The target is a P27 family phage terminase small subunit from Bacillaceae.

Target sequence: MRVSDINKLRQELLKEYENDALKRAYVERYISFLKIDKKCDTDINKNGTMIWIVNGSQRFAKTNPAVTTKLEIAKKLERLEHLIGIAAEPEAPPPKEEKKNKRKSSLI

Starting minibinder sequence: SFKELAAAFIDLFHEQLKKSNLSQDDKTQLKVAIYSLRRAARIAGLLEPGKGAEGFRPVLNFLESFEKKTKDPDDKRRLRYLIRQAKEVIKKLS

Predicted complex (target, then binder):
């Protein structure tokens, strides 16, 4: 995702929460993590998912730290998506729109 | 559709995560791919369709890494097919 798309997403999300300081803070944190996630992708595209590590006289391949950082950020991003309210679970094949509408009490 | 393709890869990767013979490095990369695809599907619903295509970048990175380590010719061939599909998604939708 390009930086311009991240900035557009920021504006779209903040429009929903003009008067909610807590939600706006969650959005800003979410956007900050997305930008870090993109920097990790840039590193991985340049250096690969595995890198050589030298420890004294030994060399071995290990997961690029950018991959590990992406995993840690991914968990934080998912939590922030829930806190913001954009983490809709994928509907199972049987769920219907009418369930969501009138089953509002069942979504408690 | 993009969301359907993302869901198919997510299901495939969840099945691969259950295998006990995967290294921790491979499991880490698979988890990253799953999270990236889910996020891409969510963002595609909030923005224009296709803006999530870069969510296939971690999928491509994993598939290329795993194909290099795979020795079975049939498995390599299947992985190369999946690599081609991921590349086409990124190319057509970026």
């Amino acid at each position: 995702m390009r930086v311009s798309d991240i900035n557009k997403l920021r504006q779209e999300l903040l429009k929903e929460y003009e008067n909610d300081a807590l939600k706006r803070a969650y959005v800003e944190r979410y956007i900050s993590f997305l930008k870090i996630d993109k920097k990790c992708d840039t590193d991985i595209n340049k250096n690969g998912t595995m890198i050589w590590i030298v420890n004294g006289s030994q060399r071995f391949a290990k997961t690029n730290p950018a991959v590990t950082t992406k995993l840690e950020i991914a968990k934080k991003l998912e939590r922030l998506e829930h806190l913001i309210g954009i983490a809709a679970e994928p509907e199972a094949p049987p769920p219907k729109e009418e369930k969501k509408n009138k089953r509002k009490s069942s979504l408690i | 559709s993009f969301k359907e393709l993302a869901a198919a890869f997510i299901d495939l990767f969840h099945e691969q995560l259950k295998k006990s013979n995967l290294s921790q490095d491979d499991k880490t990369q698979l988890k990253v791919a799953i999270y990236s695809l889910r996020r891409a599907a969510r963002i595609a619903g909030l923005l224009e369709p296709g803006k999530g295509a870069e969510g296939f970048r971690p999928v491509l990175n994993f598939l290329e890494s795993f194909e290099k380590k795979t020795k079975d010719p049939d498995d390599k061939r299947r992985l190369r097919y999946l690599i081609r599909q991921a590349k086409e998604v990124i190319k057509k939708l970026s």

Nothing here is measured in a lab: the structures are computed, and each outcome is a model's judgment of the predicted interface.

## Ala44 to Lys

The first variant changes the binder's Ala44, a loop residue with no steady target contact, to Lys. The predicted verdict is an impaired binder, so the starting sequence remains the working design, the one that each new substitution is made on and compared with.

Lys44 finds no steady partner either. The binder shifts, and its Asp25 loses a hydrogen bond to target Thr63, but nothing at position 44 itself explains the result.

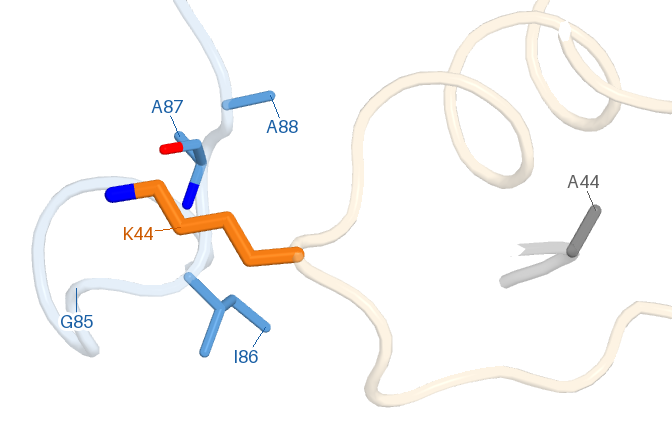
Ala44 to Lys near target Gly85, Ile86, Ala87 and Ala88, with the old binder overlaid on the new pose, the old side chain gray, the new one orange and target residues blue. In every panel, a dashed line is a polar contact in that particular model; the description keeps to bonds found in a majority of the models.

## Lys31 to Ile

Lys31, on the binder's second helix, only grazes target Leu71. With Ile in its place, modelled binding moves downward relative to the working design.

Ile31 hardly reaches Leu71 either, so the more hydrophobic side chain appears to buy no packing. The pose shifts, giving binder Ser36 new hydrogen bonds but separating binder Val32 from target Leu71 and binder Asp25 from target Thr63, apparently a poor trade.

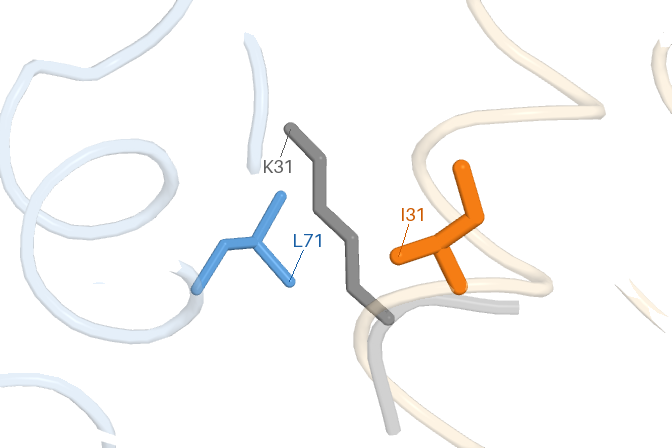
Lys31 to Ile beside target Leu71, with the old binder overlaid on the new pose.

## Ile43 to Arg

Binder Ile43, a loop residue resting against target Met1 and Leu9, becomes Arg. This variant is predicted to engage the target less tightly than the working design does.

In a shifted pose, Arg43 only brushes target Met1 and Tyr30 and leaves Leu9 behind. A long, charged side chain is probably a poor match for this hydrophobic patch.

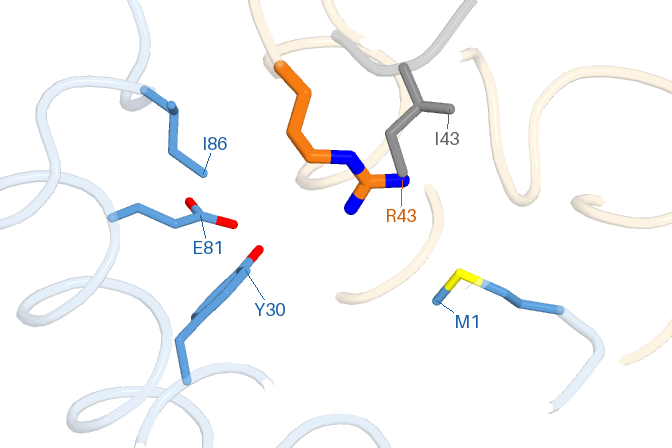
Ile43 to Arg among target Met1, Tyr30, Glu81 and Ile86, with the old binder overlaid on the new pose.

## Ile43 to Thr

The same Ile43, with its contacts to target Met1 and Leu9, now becomes Thr. The variant loses predicted affinity.

Thr43 holds on to Leu9 but not Met1, and the pose again shifts. Threonine is branched like isoleucine but smaller and more polar, so together with Arg it suggests that this position needs nonpolar bulk.

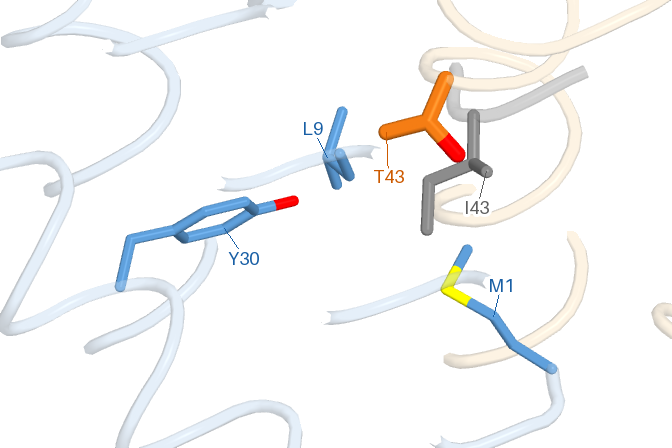
Ile43 to Thr with target Met1, Leu9 and Tyr30.

## Tyr35 to Phe

Tyr35, on the binder's second helix, lies across target Leu71, Ala74, Lys75 and Glu78. Changing it to Phe removes only the hydroxyl. The resulting binder is expected to stick to the target less well than the working design.

The ring keeps its other neighbors but loses Lys75. The hydroxyl may supply reach and a polar tip suited to the charged edge of this patch.

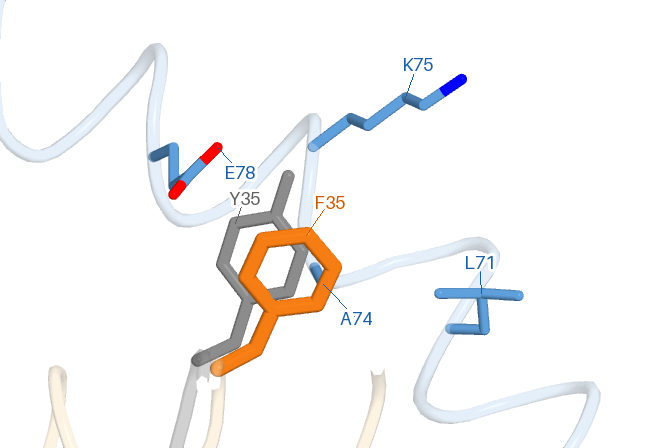
Tyr35 to Phe against target Leu71, Ala74, Lys75 and Glu78.

## Glu54 to Phe

On the binder's third helix, Glu54 leans against target Met1, and this variant makes it Phe. The prediction is a probable wash, and Glu stays.

Phe54 makes only glancing contact with Met1. An aromatic ring can pair well with methionine, but this one seems poorly placed to do so.

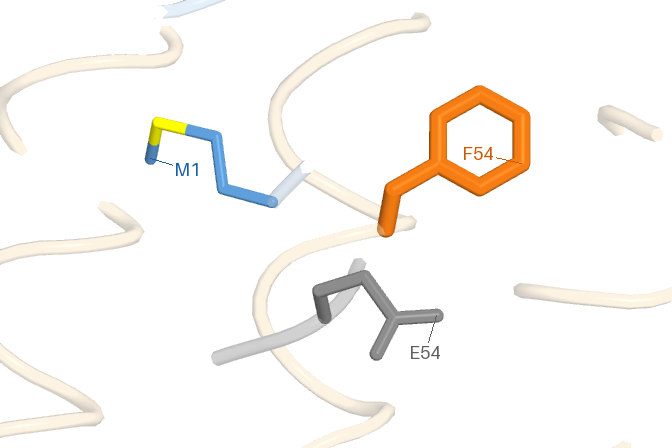
Glu54 to Phe beside target Met1.

## Arg39 to Glu

Arg39, on the binder's second helix, lies against target Leu77 and forms a salt bridge with target Glu81. Here it becomes Glu. The computed verdict is a severely impaired binder.

The model can no longer place the binder with confidence, so there are no new contacts to interpret. The likely cause is the charge reversal, which would turn attraction to Glu81 into repulsion.

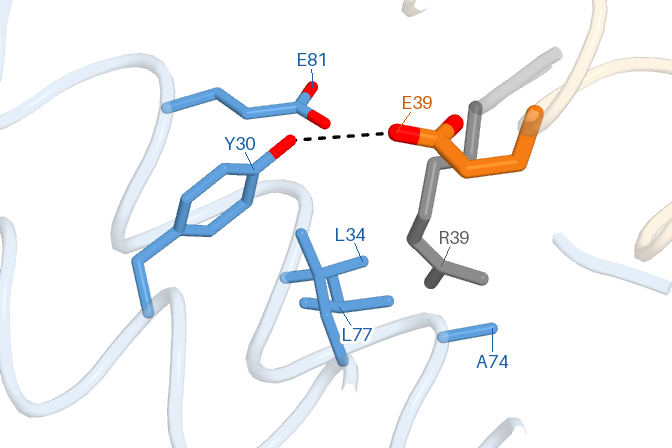
Arg39 to Glu with target Tyr30, Leu34, Ala74, Leu77 and Glu81.

## Tyr35 to Phe, Arg42 to Tyr, Ile43 to Gly

Three binder residues change together. Tyr35, which spans the target helix from Leu71 to Glu78, becomes Phe. Arg42, salt-bridged to target Glu78 and Glu81, becomes Tyr. Ile43, against target Met1 and Leu9, becomes Gly. Per the model, binding moves sharply downward.

No reliable pose emerges. Removing both salt bridges and hydrophobic packing is plausibly too much for this site, though the large drop cannot be pinned on any one substitution.

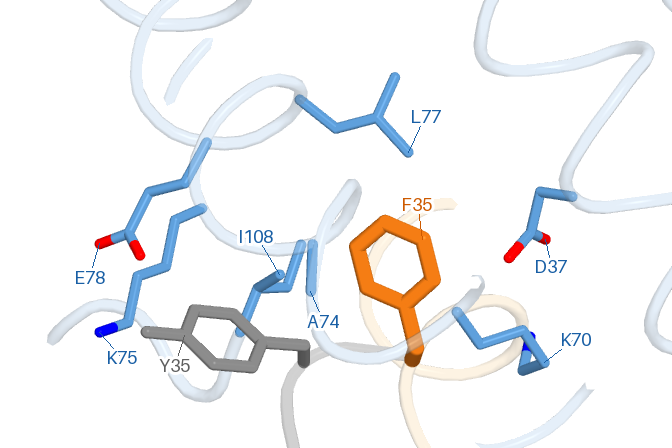
Tyr35 to Phe in the triple variant, with target residues including Lys70, Ala74, Lys75 and Glu78.

## Ser36 to Met, Leu46 to Lys, Glu54 to Asp

Binder Ser36, which just reaches target Lys70, becomes Met. Leu46, a loop residue against target Leu9 and Ile86, becomes Lys, and Glu54, beside target Met1, becomes Asp. The variant is predicted to engage the target about as tightly as the working design and is not kept.

In a shifted pose, Met36 settles against Lys70, while Lys46 retains only a faint contact with Ile86 and Asp54 sits near the like-charged target Asp5. Gains and losses may be cancelling.

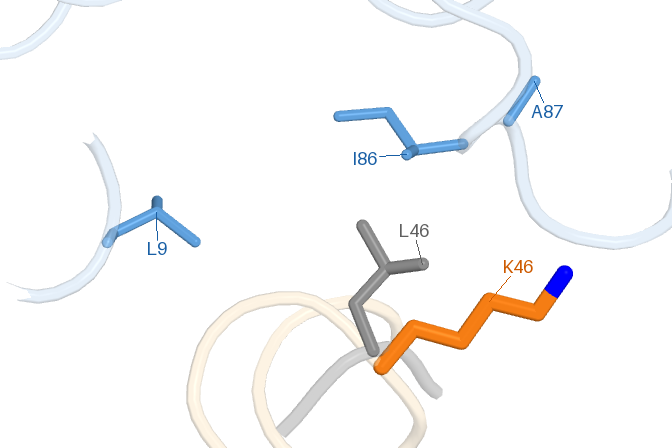
Leu46 to Lys with target Leu9, Ile86 and Ala87.

## Leu46 to Met

Binder Leu46, in contact with target Leu9 and Ile86, now changes alone to Met. The variant roughly keeps its predicted affinity, and the working design retains Leu.

Met46 touches the same target residues. One medium-sized hydrophobic side chain seems able to stand in for another here.

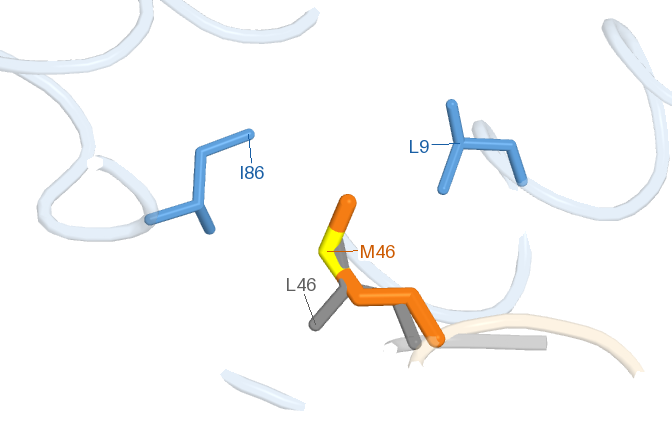
Leu46 to Met with target Leu9 and Ile86.

## Lys51 to Leu

Lys51, on the binder's third helix, lies against target Asp5 and forms a salt bridge with it. With Leu there, the binder is predicted to stick better than the working design, and the substitution is carried forward.

Leu51 contacts both Asp5 and Lys8 of the target. Farther along the helix, binder Asn61 gains a hydrogen bond to target Asn45, and binder Phe62 meets target Thr49 and Val67. Salt bridges exposed to water are often worth little, so the added contacts may outweigh this one.

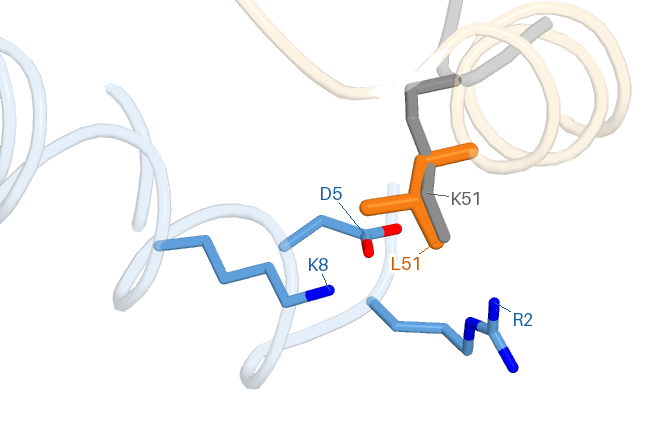
Lys51 to Leu with target Arg2, Asp5 and Lys8.

## Asn61 to Gln, Phe62 to Glu, Ser65 to Arg

In the new working design, binder Asn61 touches target Ile44 and hydrogen bonds to Asn45. Binder Phe62 sits against target Thr49, Val67 and Lys70, and binder Ser65 hydrogen bonds to that same Thr49. They become Gln, Glu and Arg, respectively. The prediction is a probable impairment, and a large one.

The binder's placement becomes uncertain. Putting a carboxylate where a ring was packed could be costly, but disturbing either hydrogen bond could also contribute.

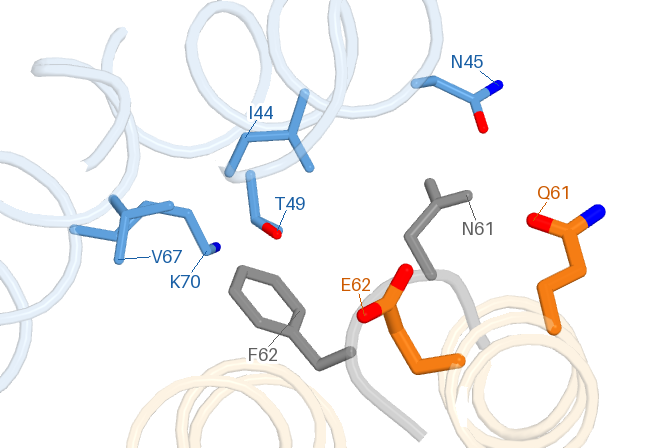
Phe62 to Glu and Asn61 to Gln with target Ile44, Asn45, Thr49, Val67 and Lys70.

## Asp25 to Ser, Gln29 to Lys, Leu47 to Asp

Binder Asp25, which touches target Met50 and hydrogen bonds to Thr63, becomes Ser. Binder Gln29, hydrogen bonded to the backbone of target Thr49, becomes Lys. Binder Leu47, against target Lys8 and Leu9, becomes Asp. The modelled verdict is a badly impaired binder.

The binder adopts a different pose, with Lys29 against target Ile86 and no steady partner for Ser25 or Asp47. Disrupting separate anchor points at once probably undoes the original arrangement.

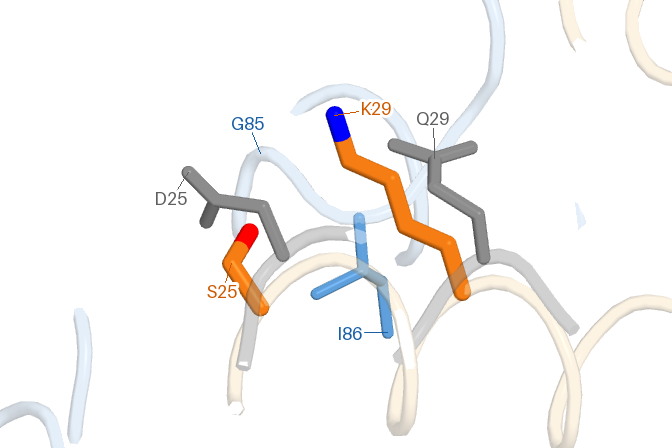
Gln29 to Lys and Asp25 to Ser with target Gly85 and Ile86, the old binder overlaid on the new pose.

## Pro58 to Leu

Pro58 sits within the binder's third helix, touching target Asp41. When it becomes Leu, computed binding moves upward, and Leu58 joins Leu51 in the working design.

Leu58 keeps Asp41 and also reaches target Ile44. The pose shifts, bringing binder Thr28 against target Leu71 and binder Gln29 against target Met50, while some other contacts lapse. Leucine offers more hydrophobic reach and suits a helix better than proline, and either property could explain the gain.

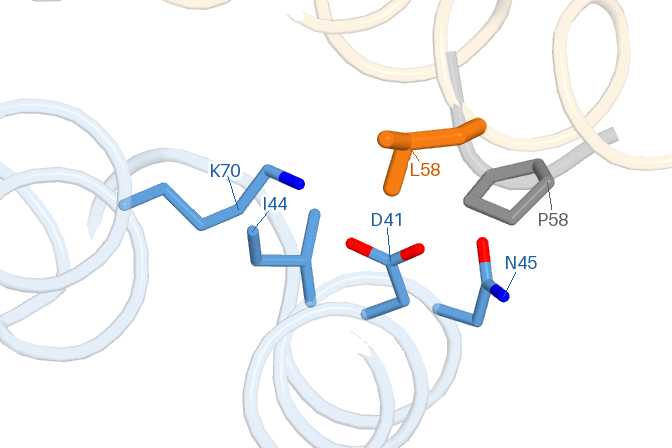
Pro58 to Leu with target Asp41, Ile44, Asn45 and Lys70, the old binder overlaid on the new pose.

## Arg39 to Asn

Binder Arg39, still against target Leu77 and salt-bridged to Glu81, becomes Asn. This variant is expected to engage the target far less tightly than the working design.

Asn39 only skims target Leu34 and Glu81, and in the shifted pose binder Gln29 loses its hydrogen bonds to target Thr49. Since a neutral residue also does badly, repulsion was probably not the whole story with Glu. Arginine's length and positive charge both seem useful.

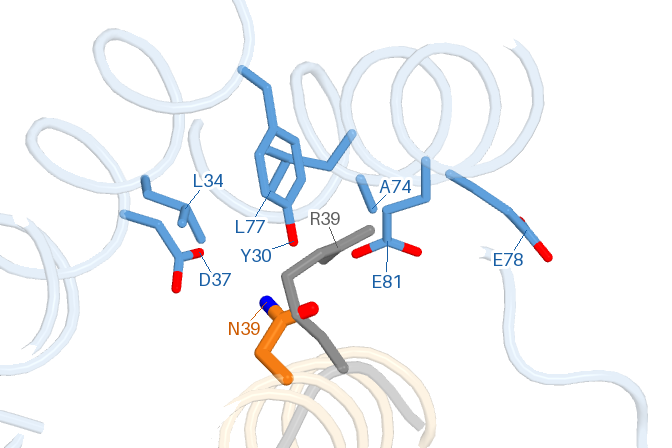
Arg39 to Asn with target residues including Leu34, Asp37, Leu77 and Glu81.

## Ala8 to Trp, Gln29 to Ser, Arg39 to Trp

Ala8, on the binder's first helix with no steady target contact, becomes Trp. Binder Gln29, hydrogen bonded to target Thr49 and Thr63 and touching Met50, becomes Ser. Binder Arg39, the partner of target Leu77 and Glu81, becomes Trp. The variant loses a great deal of predicted affinity.

The model offers no trustworthy pose. Losing Arg39 is the leading suspect, given the single substitutions there, but the other two changes may add to the damage.

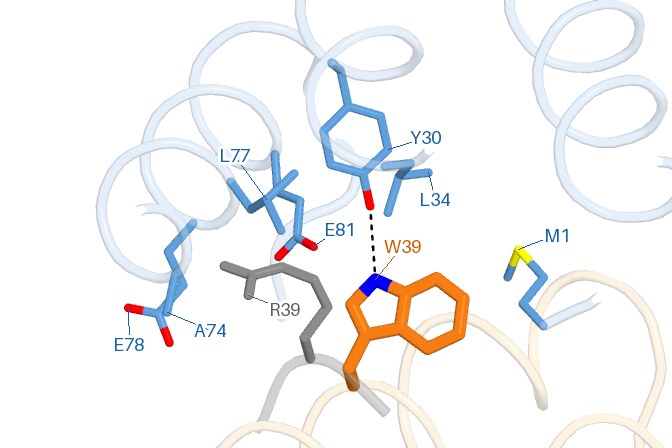
Arg39 to Trp with target residues including Tyr30, Leu34, Leu77 and Glu81.

## Asp25 to Ser

Asp25, near the start of the binder's second helix, hydrogen bonds to target Thr63. This time it changes to Ser alone. In the model, the variant sticks less well than the working design.

Ser25 has no lasting contact, and as the pose shifts, binder Gln29 loses its hydrogen bonds to target Thr49 and its contact with Met50. Serine is probably too short to replace the carboxylate in securing this end of the helix.

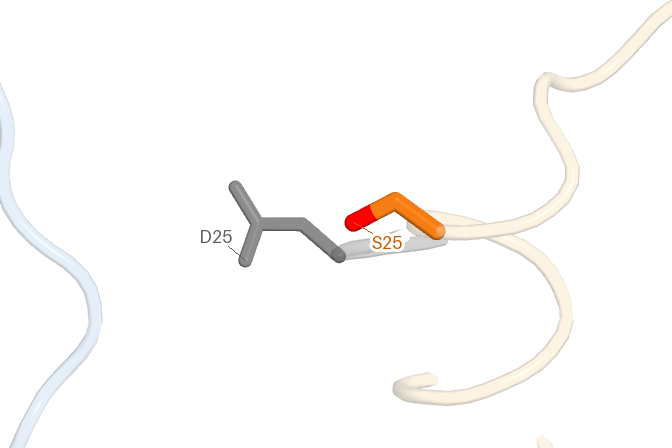
Asp25 to Ser, with the old binder overlaid on the new pose and no target residue near enough to draw.

## Lys92 to Met

Lys92, on the binder's fourth helix, has no steady contact with the target and becomes Met. The model calls this a probable impairment.

Met92 makes no steady contact either, yet the pose shifts, and binder Asp25 and Gln29 lose their hydrogen bonds to target Thr63 and Thr49, respectively. The contacts do not explain how a change at position 92 has this effect.

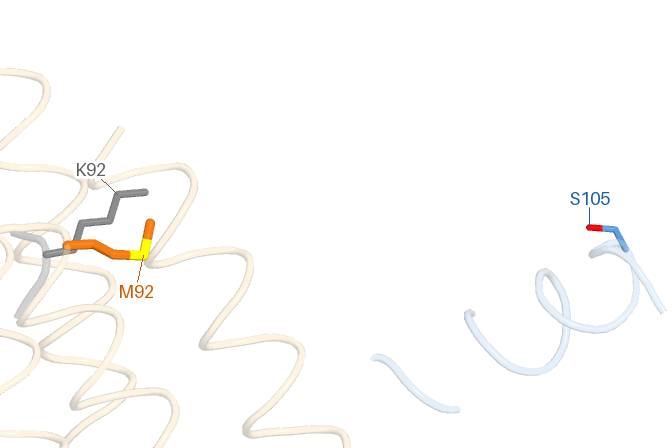
Lys92 to Met with target Ser105.

## Gln29 to Met, Ala44 to Lys, Pro49 to Lys

Binder Gln29, which hydrogen bonds to target Thr49 and Thr63 and lies against Thr49 and Met50, becomes Met. The binder's Ala44, in the loop, and Pro49, in the third helix, have no steady target contacts, and both become Lys. The predicted verdict is an improved binder, and all three substitutions are kept.

Met29 preserves the packing without the hydrogen bonds. Lys44 rests against target Ile86 and forms a backbone-to-backbone hydrogen bond with it, while Lys49 finds no partner. In the shifted pose, new salt bridges join binder Arg38 to target Glu78 and binder Arg39 to target Asp37. No single substitution can take the credit. Ala44 to Lys alone was unfavorable in the starting design, so its new contacts probably depend on the surrounding changes.

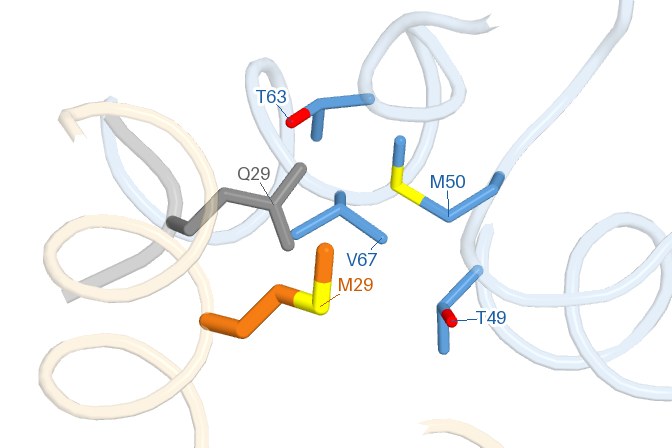
Gln29 to Met with target Thr49, Met50, Thr63 and Val67.

## What this target wants from a binder

This last variant is the best overall, and its predicted binding is far better than the starting design's, with a confidently modelled interface. It carries Gln29 to Met, Ala44 to Lys, Pro49 to Lys, Lys51 to Leu and Pro58 to Leu.

Final sequence: SFKELAAAFIDLFHEQLKKSNLSQDDKTMLKVAIYSLRRAARIKGLLEKGLGAEGFRLVLNFLESFEKKTKDPDDKRRLRYLIRQAKEVIKKLS

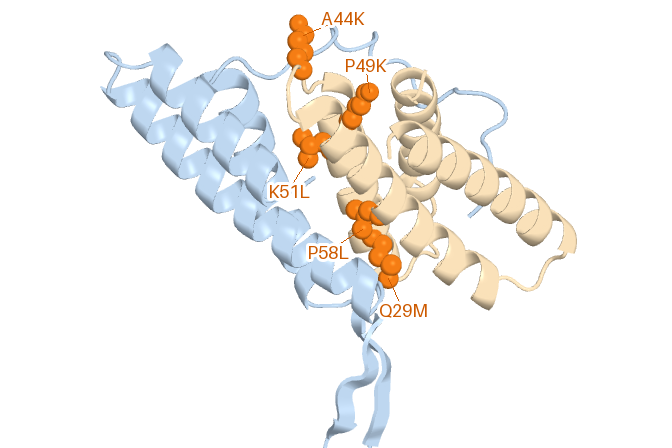
The whole final complex, with the target pale blue, the binder pale orange and side chains that differ from the start shown as orange spheres.

The predictions favor a second helix that presents positive charge to the target's Asp37, Glu78 and Glu81. Binder Arg39 has the strongest support, since every variant replacing it fares far worse, and Arg38 and Arg42 add salt bridges beside it. On the same helix, Tyr is preferred to Phe at position 35, and Asp to Ser at 25, where it hydrogen bonds to target Thr63. Binder Met29 and Val32 supply packing between them.

In the binder's loop and third helix, the predictions favor hydrophobic side chains. Ile43, Leu or Met at 46, Leu47 and Leu51 cover the region around target Met1, Leu9 and Ile86. Binder Leu58 reaches target Ile44, with binder Asn61 hydrogen bonding to the neighboring Asn45.

The changes to avoid, by these predictions, are replacing Arg39, putting a polar or charged residue at 43, and stripping several established contacts at once. Added hydrophobicity is favored where it gains packing, as at binder positions 51 and 58, and brings no predicted benefit where it scarcely reaches the target, as at 31, 54 and 92.